# Side-chain changes in a minibinder against a Flavobacteriaceae monooxygenase

The target was an antibiotic biosynthesis monooxygenase from Flavobacteriaceae. Its site combined several β-strands, chiefly one near the C-terminus, with neighbouring helices bearing tryptophans and acidic residues.

Target sequence: MIRIIYNWKVAPEKKDRFVQTWKSTTNRIHEEVTGARGSFMLQNEGNPEQIKTIARWDTLSDWEKFWQDSKTSQMQSMHELGERISVEIFREIDDFTK

Starting 91-residue minibinder: MVKVKVEILEIEGDVVKVRLTVDGKEYKAIYGIDKEGKLFLLSIDLAFIRAHPKINNEDNLSKLIKKLLKEVLKAKREGKTSGVKFEVLLN

Predicted structure:
Amino acid sequence: MIRIIYNWKVAPEKKDRFVQTWKSTTNRIHEEVTGARGSFMLQNEGNPEQIKTIARWDTLSDWEKFWQDSKTSQMQSMHELGERISVEIFREIDDFTK
Amino acid sequence: MVKVKVEILEIEGDVVKVRLTVDGKEYKAIYGIDKEGKLFLLSIDLAFIRAHPKINNEDNLSKLIKKLLKEVLKAKREGKTSGVKFEVLLN
């Protein structure tokens, strides 16, 4: 399993729309893109404009194909509401959550 | 500190294409400009993500974005669409 961390800056007045757009974008990607397993969103309690979205993918290759193909449009509506700063790749070692 | 050389390859509308040079290796990134005039990352070479995890983080790339925006706005005022070069020191 691969985790992709997208780092965002989102103005407070845009947060509700950003969340709704993120939900619909995540659902579309999960339904249409091989290996996409959804996402969750975190907000920094000490810096509310700082948002992280953390996507789960079956394999790095599945995400790399998506990333190379998505240069133009798959997340475009999110870019109108939030400013993506960086994208990071992590290998999931274990998920010990209950 | 890591020196990142940045060259604006193209400004076309709300899209900014750049070359990043780190340790003599070149990478491409594409930024968008939103309706409020702020930059955001559209795409970056996978090779950069893989090779430079220590500088490819939120804090460092926020510094890069801030300086890139200043240079893009200056280039637009001067009617330049390419060839702007600058450097950023990242941790």

All structures and binding outcomes described here were computed, and none was measured. Each design was made from the best design so far and compared with it. Changes always refer to binder residues.

## The two helices and their neighbours

L46M/E58L was predicted to bind more weakly. L46, in binder helix 1, had rested against target W63, E64, W67 and Q68. E58, in helix 2, had made a hydrogen bond to target Q50 and a salt bridge to K52, neither of which a leucine side chain can form. The variant could not be placed reliably, and the loss could not be assigned to either change.

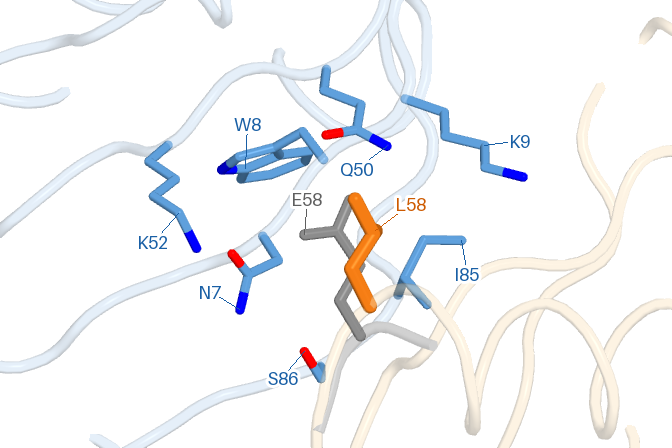
E58L near target N7, Q50, K52 and I85, with the old side chain in gray, the new one in orange and target residues in blue. Dashes in these pictures mark polar contacts in a single prediction; the text follows the consensus of the predictions, so the two can differ.

L41D/E58W gave a large predicted loss. L41, in binder strand 4, had hydrogen-bonded backbone to backbone with target R84 and lain against I85. Aspartate may have put a charge where a nonpolar group fitted, while tryptophan gave up the salt bridge at position 58. No dependable complex emerged to test either explanation.

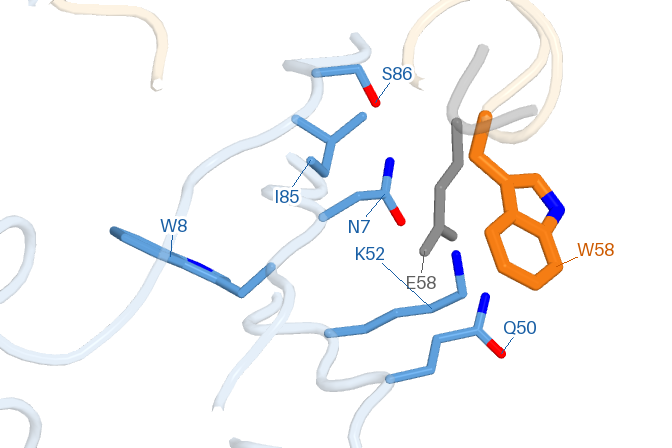
E58W, overlaid on the earlier design's pose, near target N7, Q50, K52 and I85.

For N57H/L61S, predicted affinity was much lower. Binder loop residue N57 had only grazed target S86 and E88, while L61 in helix 2 had leaned on target S86. Serine is smaller and favors helices less than leucine, but its role remained uncertain with a second change present and the binding mode unresolved.

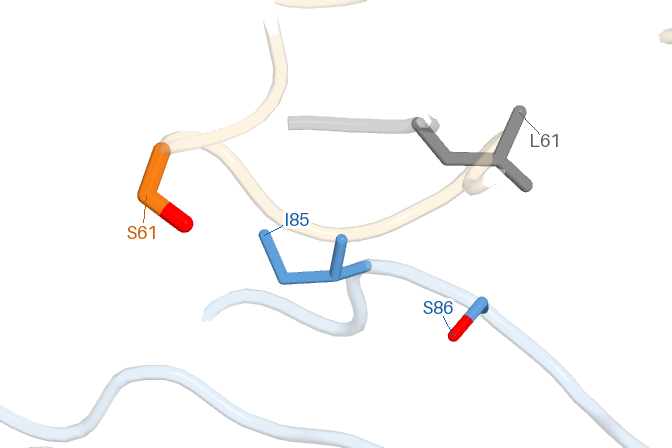
L61S, overlaid on the earlier design's pose, beside target I85 and S86.

L46N alone was computed to be strongly unfavorable. Leucine had covered the patch formed by target W63 and W67, and with asparagine the binder had no well-defined placement. The two side chains are similar in size, so the patch probably needed a nonpolar partner.

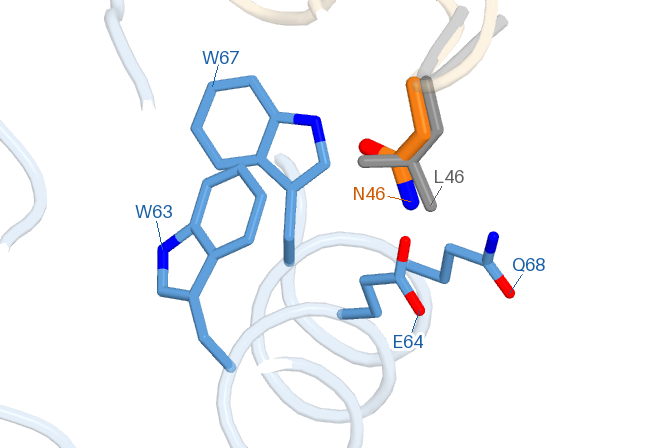
L46N beside target W63, E64, W67 and Q68.

## Strands 3 and 4 and the flanking contacts

D34N was predicted to bind more tightly. D34, in binder strand 3, had held its negative charge close to target E83, whereas asparagine made only light contact with target H79 and E80. Relief of repulsion was the likely reason, as little new contact formed and binder L46 lost its contact with target Q68. D34N was carried forward.

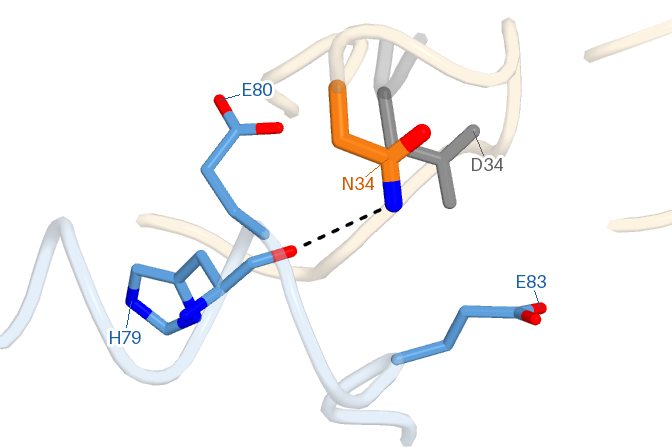
D34N near target H79, E80 and E83.

Adding L39N/N56W produced a large predicted loss. L39 in strand 4 had scarcely reached target E83, while loop residue N56 had hydrogen-bonded to the backbone of target V87. A bulky tryptophan might not reproduce that bond, and a polar residue at 39 might disturb the binder's fold. The modelled complex was too uncertain to distinguish these possibilities.

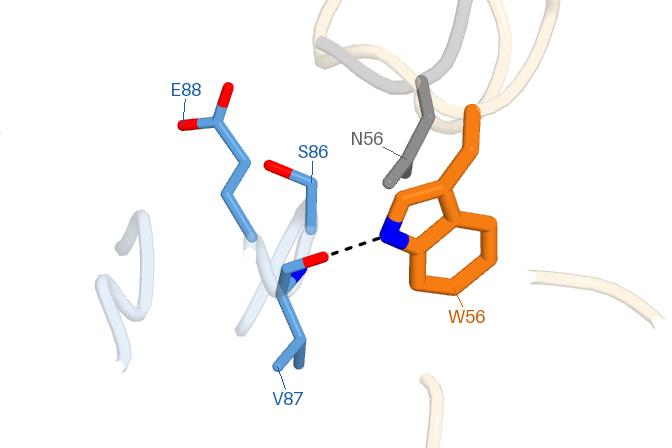
N56W beside target S86, V87 and E88.

I44Q/I49Q was predicted to bind much more weakly. The backbone of I44 in strand 4 had hydrogen-bonded to target W67, and I49 in helix 1 had met target I89. The variant had no reliable placement. Making both side chains polar plausibly weakened hydrophobic packing, though their separate effects were unknown.

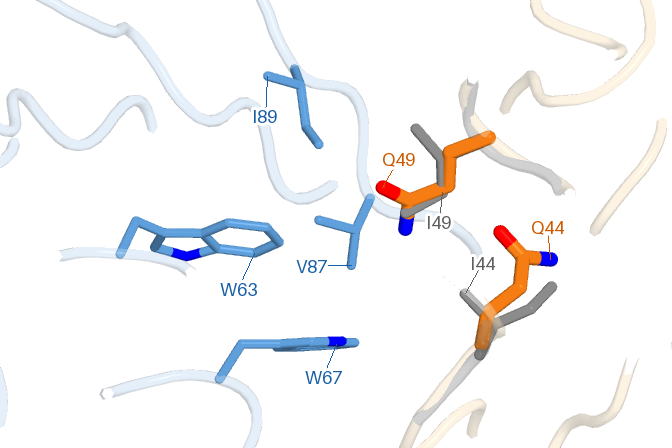
I44Q/I49Q, overlaid on the earlier design's pose, with target W63, W67, V87 and I89.

K35H left predicted affinity about the same. K35, in the loop between strands 3 and 4, had touched target E80 and bonded to it through the binder backbone. Histidine kept both contacts and added a hydrogen bond to the same glutamate, perhaps one worth little in competition with water. The change was not kept.

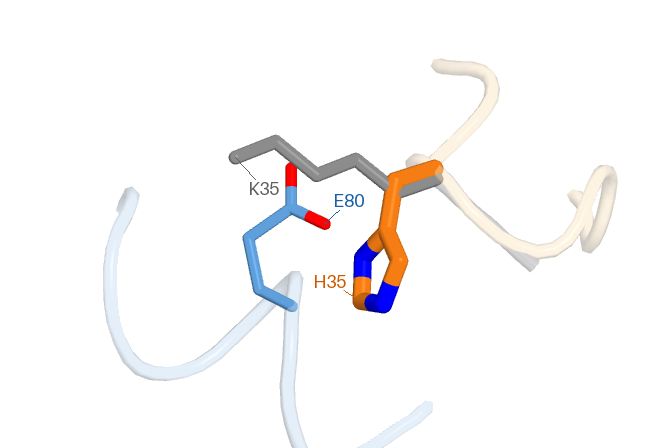
K35H beside target E80.

With I49E alone, predicted affinity was far lower. Isoleucine had given target I89 a hydrophobic partner, and the glutamate variant could not be positioned with confidence. The likely cost was a charge against a nonpolar surface, consistent with the loss when glutamine occupied this position in I44Q/I49Q.

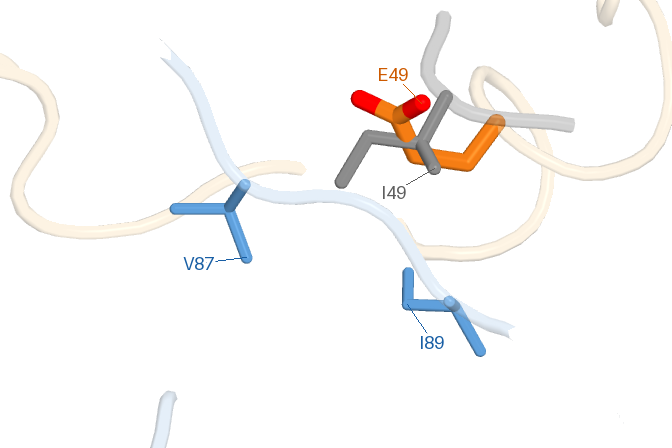
I49E near target V87 and I89.

K35E/E36D was computed to be roughly neutral. E35 retained the backbone bond and contact with target E80 despite their like charges, and D36 preserved the salt bridge that E36 had made with target K14. This binder loop appeared tolerant of different side chains, and neither change was retained.

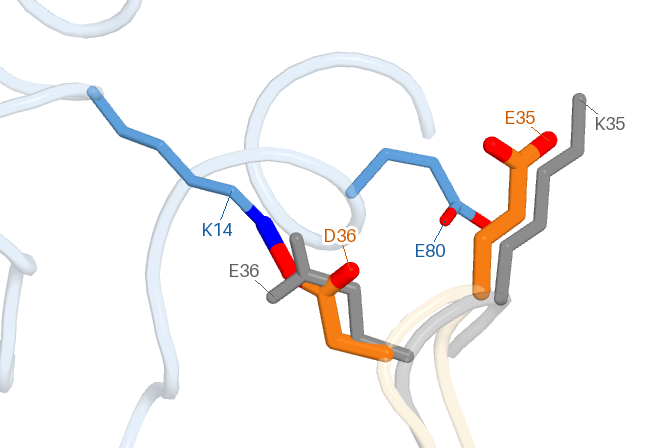
K35E/E36D with target K14 and E80.

## Strand 4 and helix 2 along the target sheet

L41W/L42F was computed to be highly unfavorable. Both strand 4 leucines had made backbone hydrogen bonds to target R84. L41 had also contacted target I85 and S86, and L42 target K71. Two larger aromatic side chains may have crowded the strand pairing, but no trustworthy arrangement was obtained to confirm this.

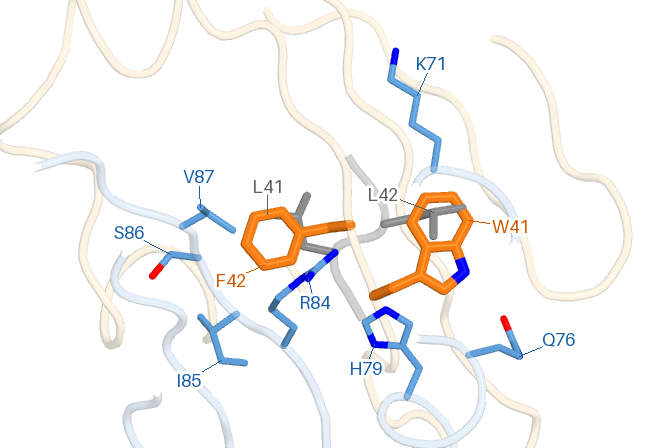
L41W/L42F, overlaid on the earlier design's pose, near target K71, R84, I85 and S86.

E58D made little difference to predicted affinity. The shorter acid kept the salt bridge to target K52 and the hydrogen bond to Q50. It added hydrogen bonds to target N7 and S86 but gave up packing against Q50 and I85. These effects may have cancelled, and the best design so far kept E58.

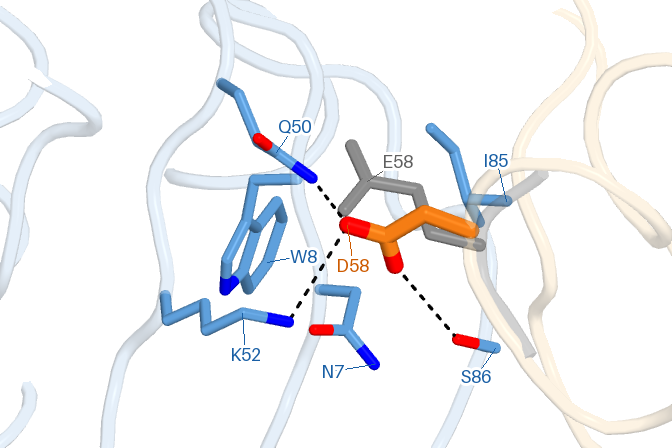
E58D among target N7, Q50, K52, I85 and S86.

I65P brought a large predicted loss. Isoleucine in helix 2 had sat against target I85, whereas proline made no consistent contact with the target. Proline also lacks the amide hydrogen used in helical bonding, so distortion of the helix may have compounded the missing hydrophobic contact.

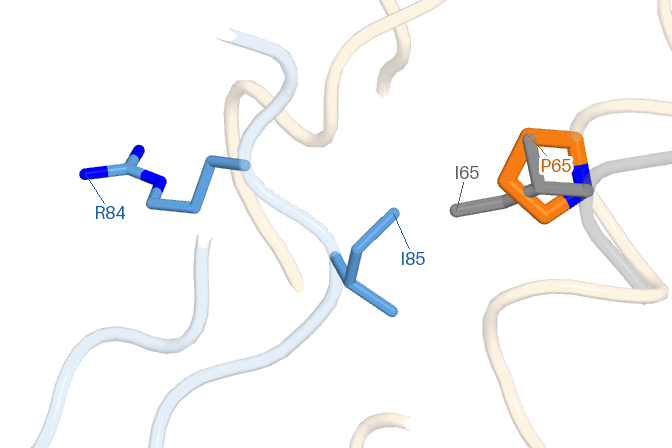
I65P near target R84 and I85.

For L42E, predicted affinity was higher. Glutamate kept the backbone hydrogen bond to target R84 and lost leucine's contact with target K71, while binder E36 came near the like charge of target E83. These contacts did not explain the gain. An acid might suit the nearby positive charges of target K71 and R84, although no salt bridge was seen. L42E joined D34N in the best design so far.

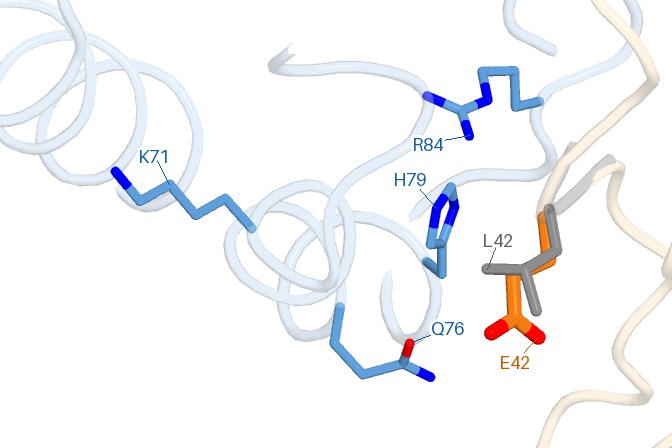
L42E with target K71, Q76, H79 and R84.

I44P was predicted to bind far more weakly. The backbone at this strand 4 position had hydrogen-bonded to target W67, and the variant lacked a credible binding mode. Proline restricts backbone geometry and may have bent the strand out of the shape that this bond required.

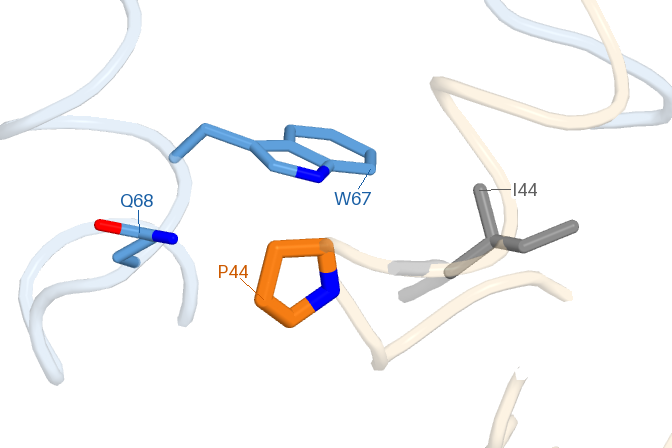
I44P, overlaid on the earlier design's pose, beside target W67 and Q68.

S62E resulted in a predicted loss. Serine in helix 2 had only brushed target I85, and glutamate formed a new salt bridge with target K9. The contacts alone did not account for the result, though the cost of removing water from the charged group may have exceeded the benefit of the pairing.

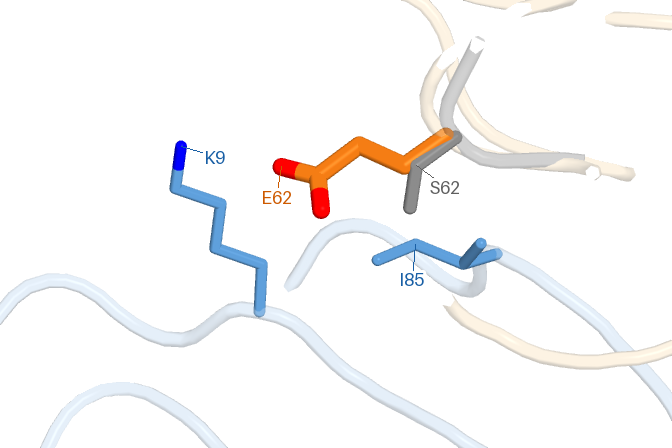
S62E near target K9 and I85.

E58Y/L61Q gave a predicted gain and was kept. Tyrosine gave up the hydrogen bond to target Q50 and the salt bridge to K52, but lay against target K9 as well as N7, Q50 and I85. Q61 contacted target I85 in addition to S86. Elsewhere, binder N34 gained a hydrogen bond to the backbone of target H79 and closer contact with E80. Broader packing by helix 2 may have outweighed the lost polar bonds, but neither change was tested alone. The earlier leucine and tryptophan at position 58 had also come with second changes, so those losses did not establish a need for an acid there.

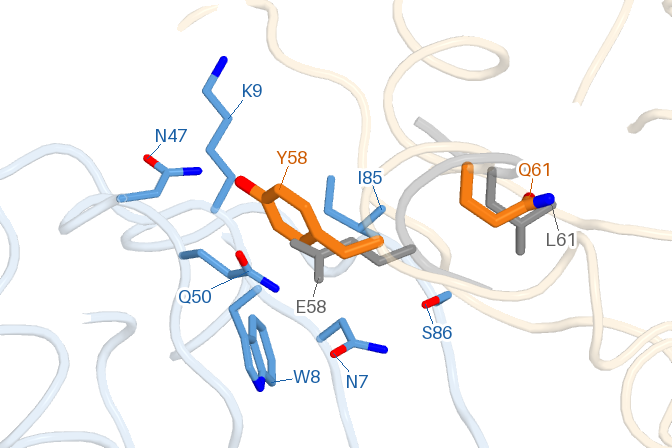
E58Y/L61Q among target N7, K9, Q50, I85 and S86.

## The interface as a whole

The best design overall carried D34N/L42E/E58Y/L61Q. It was predicted to bind much more tightly than the starting design, and its interface was modelled with confidence.

Final sequence: MVKVKVEILEIEGDVVKVRLTVDGKEYKAIYGINKEGKLFLESIDLAFIRAHPKINNYDNQSKLIKKLLKEVLKAKREGKTSGVKFEVLLN

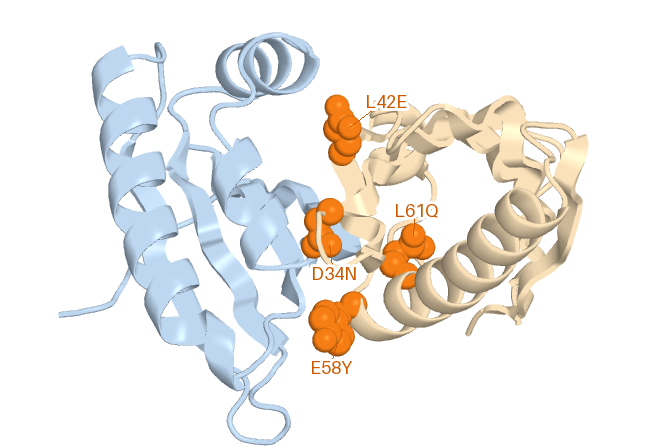
The final complex, with the target in pale blue, the binder in pale orange and the side chains of D34N/L42E/E58Y/L61Q as orange spheres.

The predictions favored a binder whose strand 4 made backbone hydrogen bonds to target R84 from positions 41 and 42, and to target W67 from position 44. Around these bonds, they favored aliphatic side chains: L46 against target W63 and W67, I49 against target I89, and I65 against target I85. Binder L41 and N56 also appeared worth keeping, though both were changed only in pairs. The salt bridge from binder R50 to target E64 persisted but was never tested.

Among polar positions, the predictions favored a neutral amide at 34 near target E80 and E83, and glutamate at 42. Either acid at 36 paired with target K14, and position 35 tolerated lysine, histidine or glutamate. In helix 2, tyrosine at 58 together with glutamine at 61 was preferred.

The changes to avoid, by these predictions, were a polar side chain at 46, a charge at 49, proline at 44 or 65, paired aromatics at 41 and 42, and glutamate at 62. An added hydrogen bond or salt bridge did not by itself ensure higher predicted affinity.